The target was a thioredoxin family protein from the Terrabacteria group, with the sequence: MRTPDIELLWWAGCPSTDRAQAELEQALGDVGLSNARVRRTEIDTDDEASSRGFLGSPTILVDGVDVASPSPEGDVGLSCRVYRRRDGRISPTPDPDDMREALQRAARAREEDGR

Its binding site was built mostly from loops. One ran from W11 through A12, G13, C14 and P15 to S16, just ahead of the helical residue R19, while others supplied L55, G56, the stretch from D75 to C80, and V82. The strand residues R84, R85 and G88 to S91, followed by P92, completed the surface.

The starting design was a 65-residue minibinder with the sequence: GITIRIYEFPAEPKVVLVLEVDDERGTATLRIYRRDPFRGYRIEREFVYPKETEYDFPNEFLQVN

This is the structural model for those sequences.
Amino acid sequence: MRTPDIELLWWAGCPSTDRAQAELEQALGDVGLSNARVRRTEIDTDDEASSRGFLGSPTILVDGVDVASPSPEGDVGLSCRVYRRRDGRISPTPDPDDMREALQRAARAREEDGR
Amino acid sequence: GITIRIYEFPAEPKVVLVLEVDDERGTATLRIYRRDPFRGYRIEREFVYPKETEYDFPNEFLQVN
Repeated sequence: MRTPDIELLWWAGCPSTDRAQAELEQALGDVGLSNARVRRTEIDTDDEASSRGFLGSPTILVDGVDVASPSPEGDVGLSCRVYRRRDGRISPTPDPDDMREALQRAARAREEDGR
Repeated sequence: GITIRIYEFPAEPKVVLVLEVDDERGTATLRIYRRDPFRGYRIEREFVYPKETEYDFPNEFLQVN
């Protein structure tokens, strides 16, 4: 069983956390990682946001690596994050293909290490 | 002309998205504000997109303004 460390960072001011988790769970199923667990981590202070480099809610990390590229206008802070999807749409959650590719990269890396 | 749409998130602390579409300039400016109950609205982020840009926000965040 090769499961990446998946973390969903969120801030209470932005309501898209459940949507992000559902989309992430769908991406996990799509790539054969349905047994992987998603850890939710609330970021609710400026110090936590600074410590984690939090670019806004929600943020998804796979083995500590953000699934999406940072927005040019995004800063660390307690705020909502917007994503530009591959089809050009602006969304409160990452592009599903970015999530799937990040998960696949992590699974391959673990498979090679765990030989 | 100029069209303004406002999306208020239901949670606290209150966040408001303001989308300003300027047909003459061909731009859509998305601004994210956070409301502090004691300090008023503060701009957090601003993005400029083409006016034709589509948005994928949840239906439960209906435009109520």

Each mutant was made from the current lead, meaning the best design up to that point, and was compared with it. All edits were made in the binder. The structures were predicted by computer and the outcomes calculated from their interfaces, so neither was measured.

The first mutant, D56T, replaced a loop aspartate that formed salt bridges with target R19, R85 and R89, rested against target R89 and S91, and hydrogen-bonded through its backbone to target R19 and I90. Following this edit, the complex showed severely impaired predicted binding. The binder could no longer be placed reliably on the target, probably because neutral threonine could not pair with the cluster of arginines as a carboxylate had.

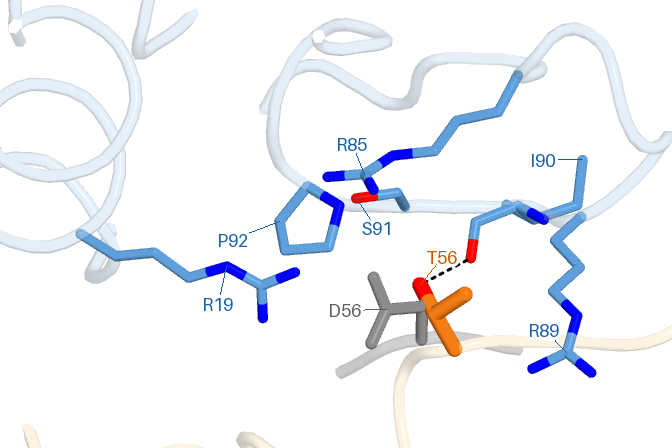
D56T, with the old side chain in gray, the new one in orange, and target R19, R85, R89, I90, S91 and P92 in blue. Each close-up shows one of several predicted models, with close polar atoms joined by dashes; the text follows the consensus of the predictions, so the two can differ.

E12S shortened a loop glutamate that only grazed target A12 and G13. Computed binding held about steady, and the starting design remained the current lead. The serine lay against target C14 and P15, while binder F9 lost its contact with target C80. So small a side chain may have buried too little surface to matter.

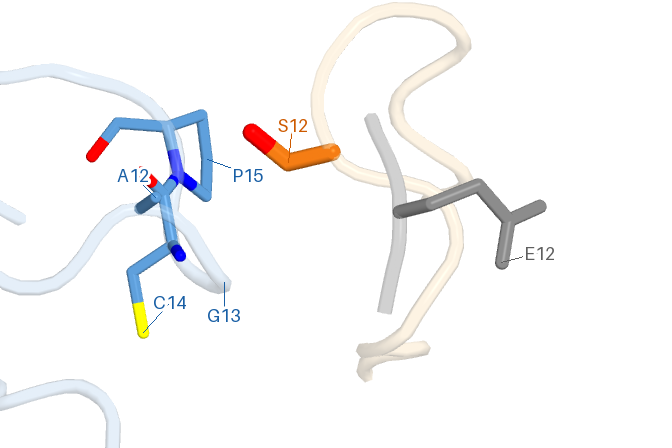
E12S beside target A12, G13, C14 and P15, with the old binder laid onto the new pose.

R34E/E54Q combined two edits. Binder R34, in the third strand, lay against target W11 and hydrogen-bonded to the backbone of target L78, while binder E54, in a loop, shared a backbone hydrogen bond with target I90. In this binder, the pair did not appreciably alter predicted binding and was not kept. E34 made no lasting contact, Q54 retained the backbone bond, and binder K14 came to rest on target W11 and G13. A main-chain bond need not depend on its side chain, and the lysine may have offset the loss of the arginine.

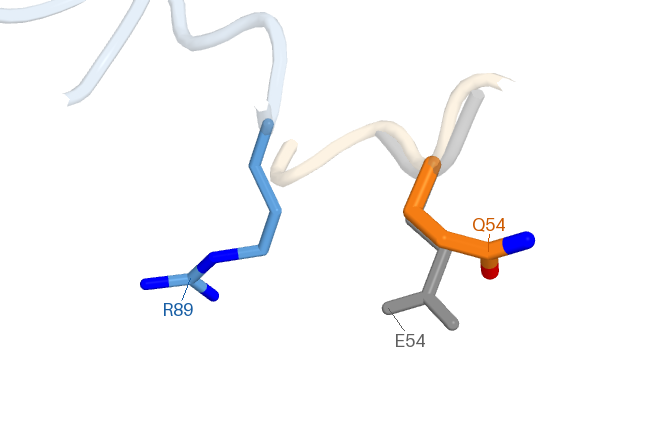
E54Q, shown with target R89.

R34I put a branched hydrophobic residue in place of the same arginine, which had touched target W11 and L78. With this edit, the modelled association seemed to hold, and the current lead stayed as it was. The isoleucine sat against target W11 and S79, which suggested that the arginine's hydrogen bond was dispensable.

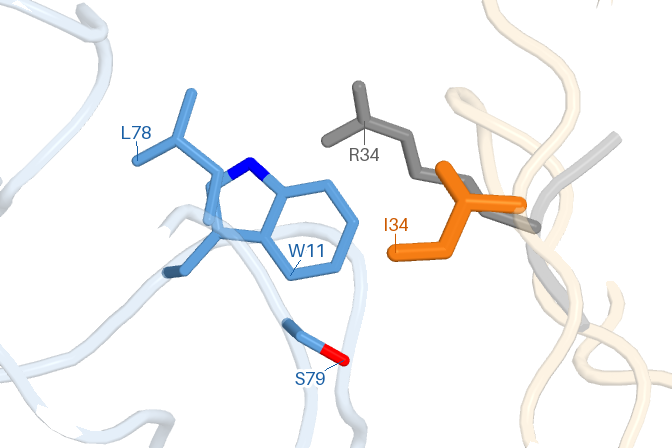
R34I with target W11, L78 and S79.

E46K reversed the charge of a fourth-strand residue that lightly brushed target E73. The edit left the binder about equally potent in predicted binding and was set aside. The lysine was just as marginal a neighbour of target E73, so the opposite charges probably met too loosely to help.

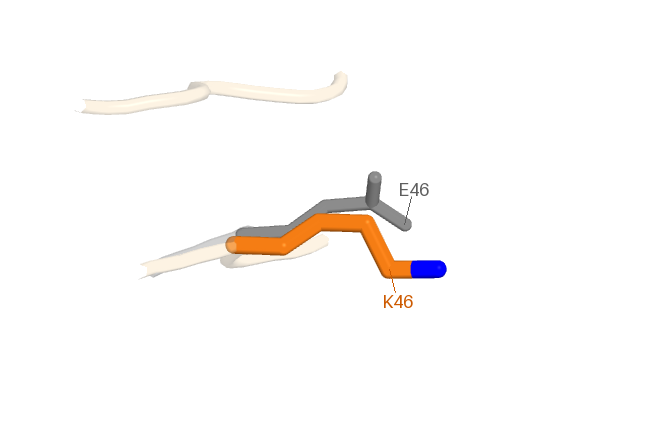
E46K, with no target residue near enough to be drawn.

D56K placed a positive charge at the loop position that had been salt-bridged to target R19, R85 and R89. Following this edit, the complex showed far weaker computed binding, and no dependable bound arrangement emerged. Repulsion from the arginines was plausible, but since neutral threonine had also fared badly, loss of the aspartate was the simpler explanation for both mutants.

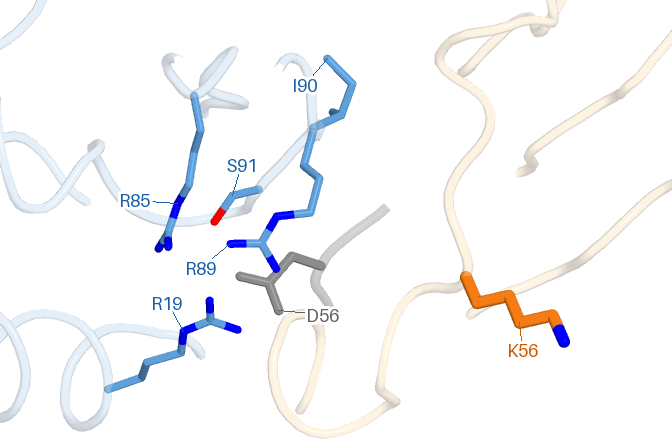
D56K laid onto the earlier design's pose, with target R19, R85, R89, I90 and S91.

F9N exchanged a loop phenylalanine, which lay against target P15 and C80, for a small polar residue. Predicted binding improved, and this mutant became the current lead. The asparagine only skimmed target P15, but binder K14 gained contacts with target W11 and G13, and binder R34 formed a salt bridge with target D46. Binder D56 meanwhile lost its backbone bond to target R19, its salt bridge to R85 and its packing against R89. Removing the ring may have let the binder settle differently, although these mixed changes did not clearly explain the gain.

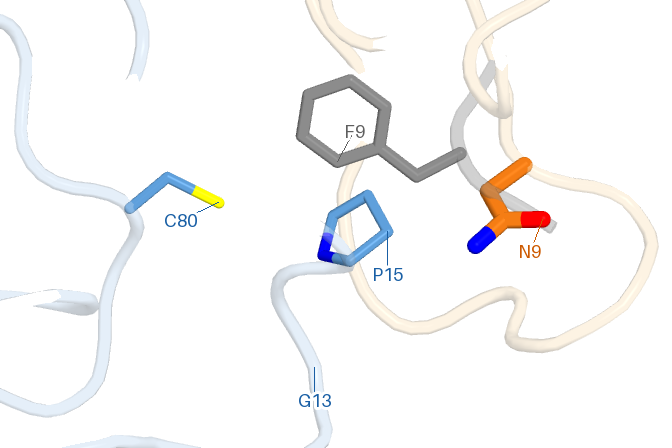
F9N with target G13, P15 and C80.

E60D removed one methylene from a loop glutamate that rested on target P15. In this binder, the edit reduced predicted binding and was dropped. The aspartate still touched target P15, so the contacts did not account for the decline. With the charge conserved, shorter reach was a possible cause.

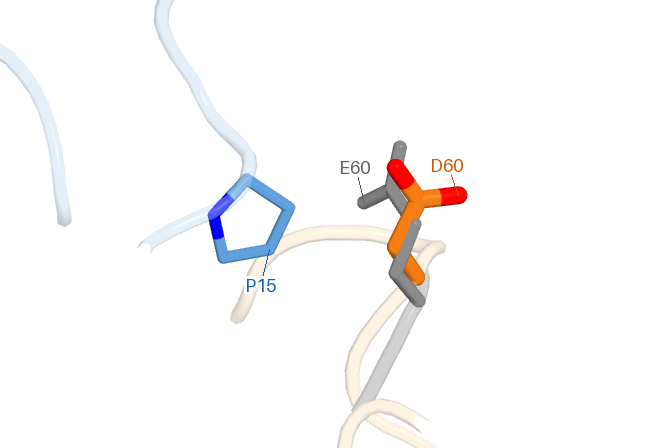
E60D next to target P15.

I32V/P58I altered a third-strand isoleucine at the fringe of target S79, C80 and V82, together with a loop proline seated against target P15 and P92. With these edits, the modelled association seemed to deteriorate sharply, and the binder's position on the target became uncertain. A bulky, branched residue may have fitted the loop poorly, or valine may have left a gap, but the two effects could not be separated.

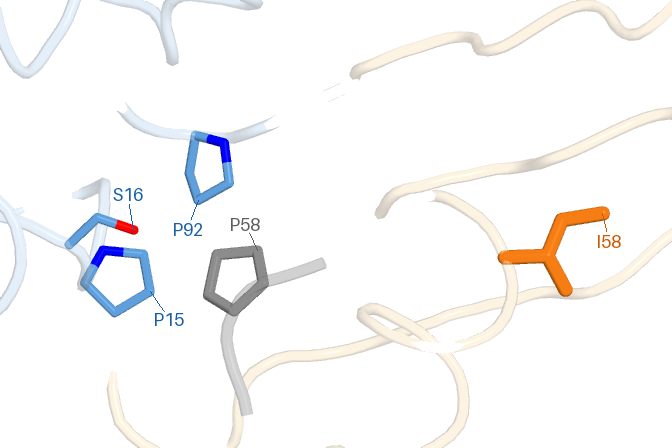
P58I laid onto the earlier design's pose, with target P15, S16 and P92.

E12F/E44L made two glutamates hydrophobic, one in a loop that grazed target A12 and G13, the other in the fourth strand and just within reach of target S79. The pair rendered the binder more potent in predicted binding and joined F9N in the current lead. F12 lay across target G13, C14 and P15, and L44 settled against target S79. Binder I32 and R45 gained packing against target C80 and D75, respectively, and binder D56 recovered its backbone bond to target R19, while binder K14 and R34 drew away from target W11. Covering the target loops with nonpolar surface probably helped, although neither edit could be credited alone.

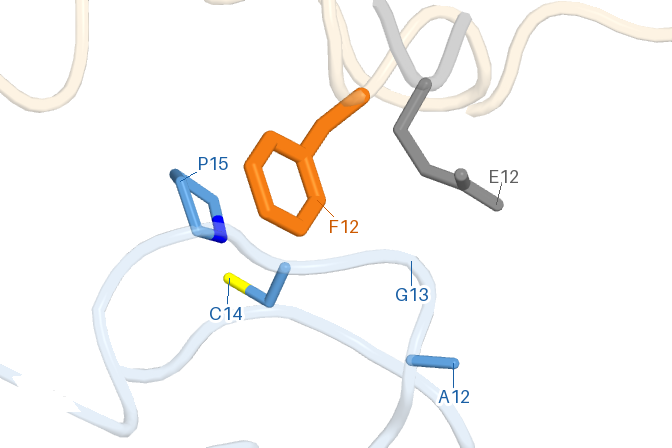
E12F with target A12, G13, C14 and P15.

L44A trimmed the newly introduced leucine that touched target S79. Following this edit, the complex showed essentially unchanged computed binding, and the current lead kept its leucine. The alanine scarcely reached target S79. Binder K14 and R34 regained target W11 and binder L30 met target V82, whereas binder I32 lost target C80 and binder D56 lost a salt bridge to target R85. The leucine's bulk thus appeared unnecessary, leaving F12 or the removal of binder E44 as likelier sources of the preceding gain.

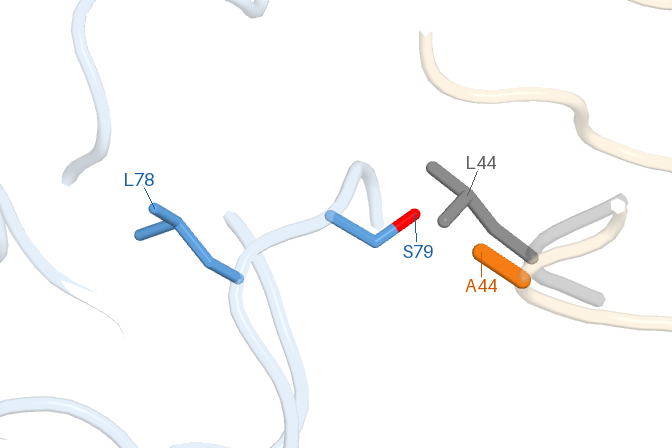
L44A beside target L78 and S79.

R34E was then made on its own, in a background where this strand arginine only brushed target W11 and L78. Predicted binding stayed level with that of the current lead, which was retained. The glutamate found no stable partner on the target. Together with the earlier mutants at this position, the result suggested that it was peripheral to the interface.

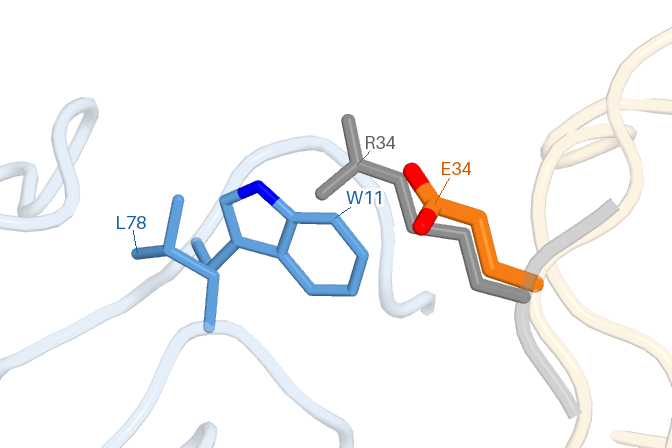
R34E with target W11 and L78.

F47L/F57A removed two aromatic rings, one in the fourth strand against target V82 and one in a loop against target P92. In this binder, the edits greatly reduced predicted binding. Neither replacement kept a consistent contact. Binder R45 and E60 also lost their packing against target D75 and R19, respectively, and binder D56 lost a salt bridge to target R85. Shrinking two hydrophobic residues at once may have loosened the wider interface, though the share of each was unknown.

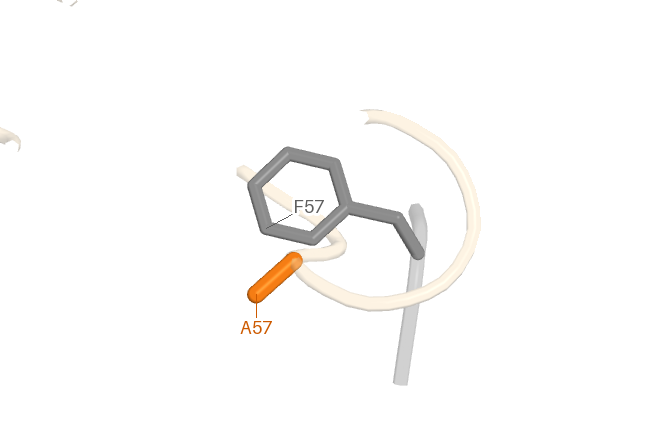
F57A, with the old binder laid onto the new pose and no target residue near enough to be drawn.

P58G replaced the loop proline, which by then made only glancing contact with target R19. With this edit, the modelled association seemed to improve, and P58G was carried into the current lead. The glycine likewise only grazed target R19, while binder F57 and E60 lost contact with target P92 and binder D56 lost a salt bridge to target R85. These contacts did not explain the gain. Glycine permits backbone angles that proline cannot adopt, so it may have relieved strain in the loop.

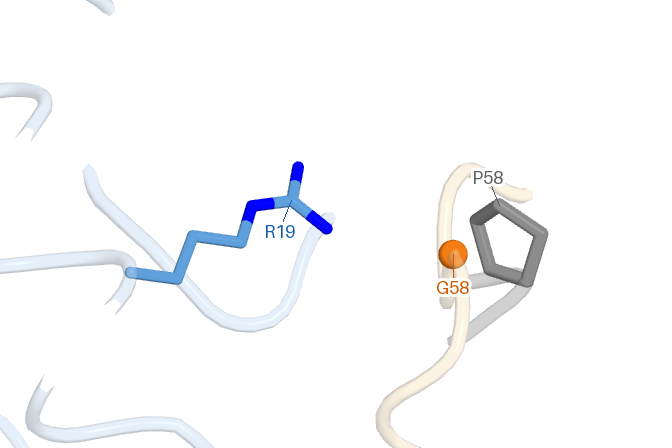
P58G near target R19.

F47L/E60F changed the strand phenylalanine on target V82 and the loop glutamate that now lay against target P15, S16 and R19, forming a salt bridge with that arginine. The pair rendered the binder far less potent in predicted binding. L47 still touched target V82, and F60 met target P15 and C80 but could form no salt bridge. Binder D56 lost its backbone bond to target R19 and binder F61 left target P15, despite new contacts elsewhere with target W11, D75 and P92. A need for glutamate's charge and length would also fit E60D, but F47L had now appeared in two poor mutants and could have contributed.

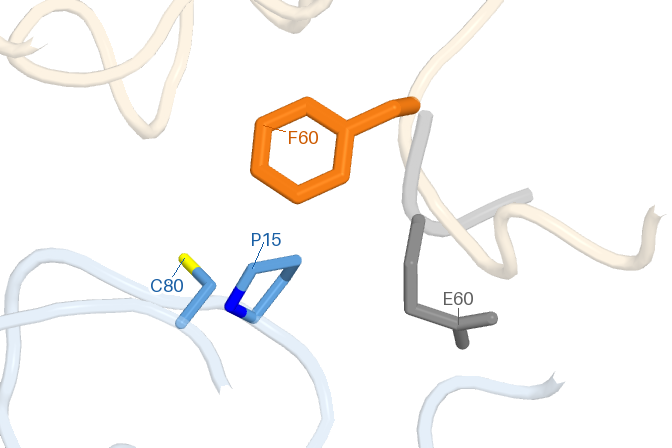
E60F with target P15 and C80, the old binder laid onto the new pose.

F12Y added a hydroxyl to the loop ring that covered target G13, C14 and P15. Following this edit, the complex showed about the same computed binding, and phenylalanine was kept. Tyrosine covered the same residues, which suggested that the ring supplied the useful surface and the hydroxyl added little.

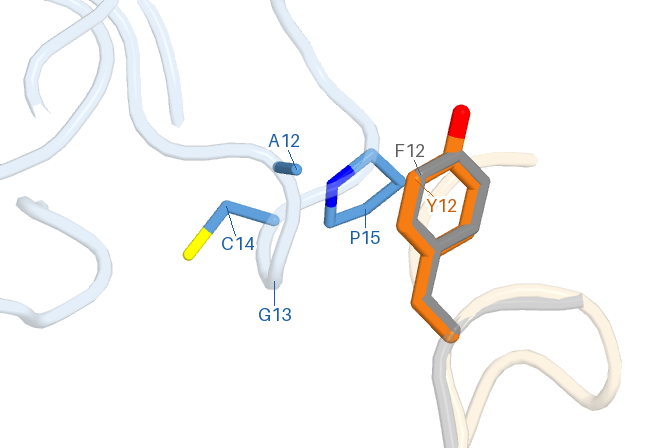
F12Y with target A12, G13, C14 and P15.

R45K replaced a fourth-strand arginine that hydrogen-bonded to the backbone of target L55 and D75 and leaned on target D75 and S79. Predicted binding held steady against the current lead, which kept its arginine. Lysine preserved the hydrogen bonds without the packing, so a long, positively charged donor seemed sufficient for these backbone carbonyls.

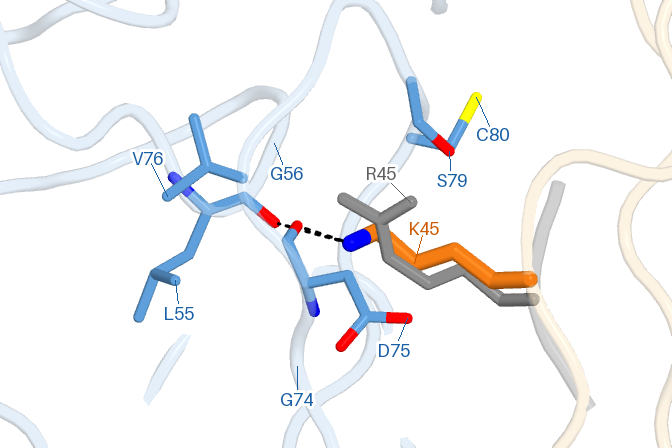
R45K with target L55, G56, G74, D75, V76, S79 and C80.

F47H put a smaller, polar ring at the fourth-strand position resting on target V82. In this binder, the edit drastically reduced predicted binding and left no trustworthy placement on the target. As a single edit, it showed that this position mattered in its own right. Histidine was probably costly to bury against valine, and a preference for a large nonpolar ring would also fit both mutants containing F47L.

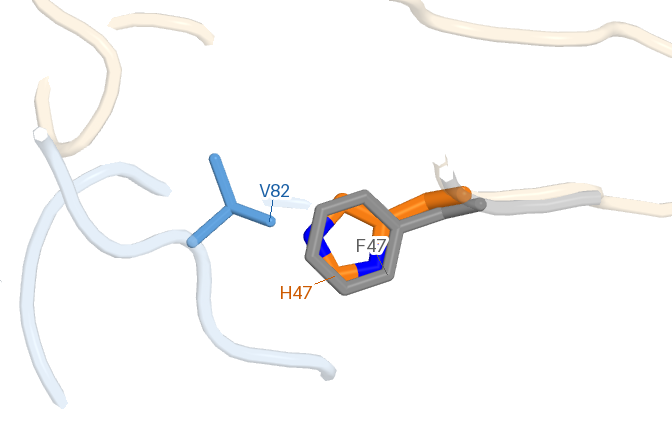
F47H laid onto the earlier design's pose, with target V82.

The best design overall was F9N/E12F/E44L/P58G, which had a confidently modelled interface and was predicted to bind far better than the starting design. Its sequence was: GITIRIYENPAFPKVVLVLEVDDERGTATLRIYRRDPFRGYRILREFVYPKETEYDFGNEFLQVN

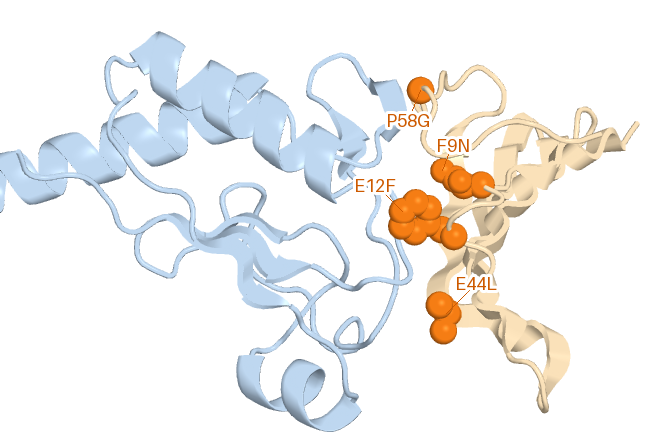
The whole final complex, with the target in pale blue, the binder in pale orange and the side chains that differ from the start as orange spheres.

Taken together, the predictions favored a binder that offered acidic residues to the target's arginines and nonpolar rings to its loops. The clearest requirements were aspartate at binder position 56, facing target R19 and R89, and phenylalanine at 47, against target V82. Glutamate was preferred at binder position 60, where it reached target P15, S16 and R19. Around these, binder V15 covered target W11 and C80, binder Y49, T53 and Y55 surrounded target I90, and the backbone at binder positions 54 and 56 bonded to that same isoleucine.

The predictions also favored asparagine over phenylalanine at binder position 9, glycine over proline at 58, and an aromatic ring at 12 combined with a nonpolar residue, large or small, at 44. Either arginine or lysine served at 45, while 34 and 46 tolerated charge reversal. The changes to avoid were a neutral or positive residue at 56, a polar ring at 47 and a shorter acid at 60, along with the combinations I32V/P58I, F47L/F57A and F47L/E60F.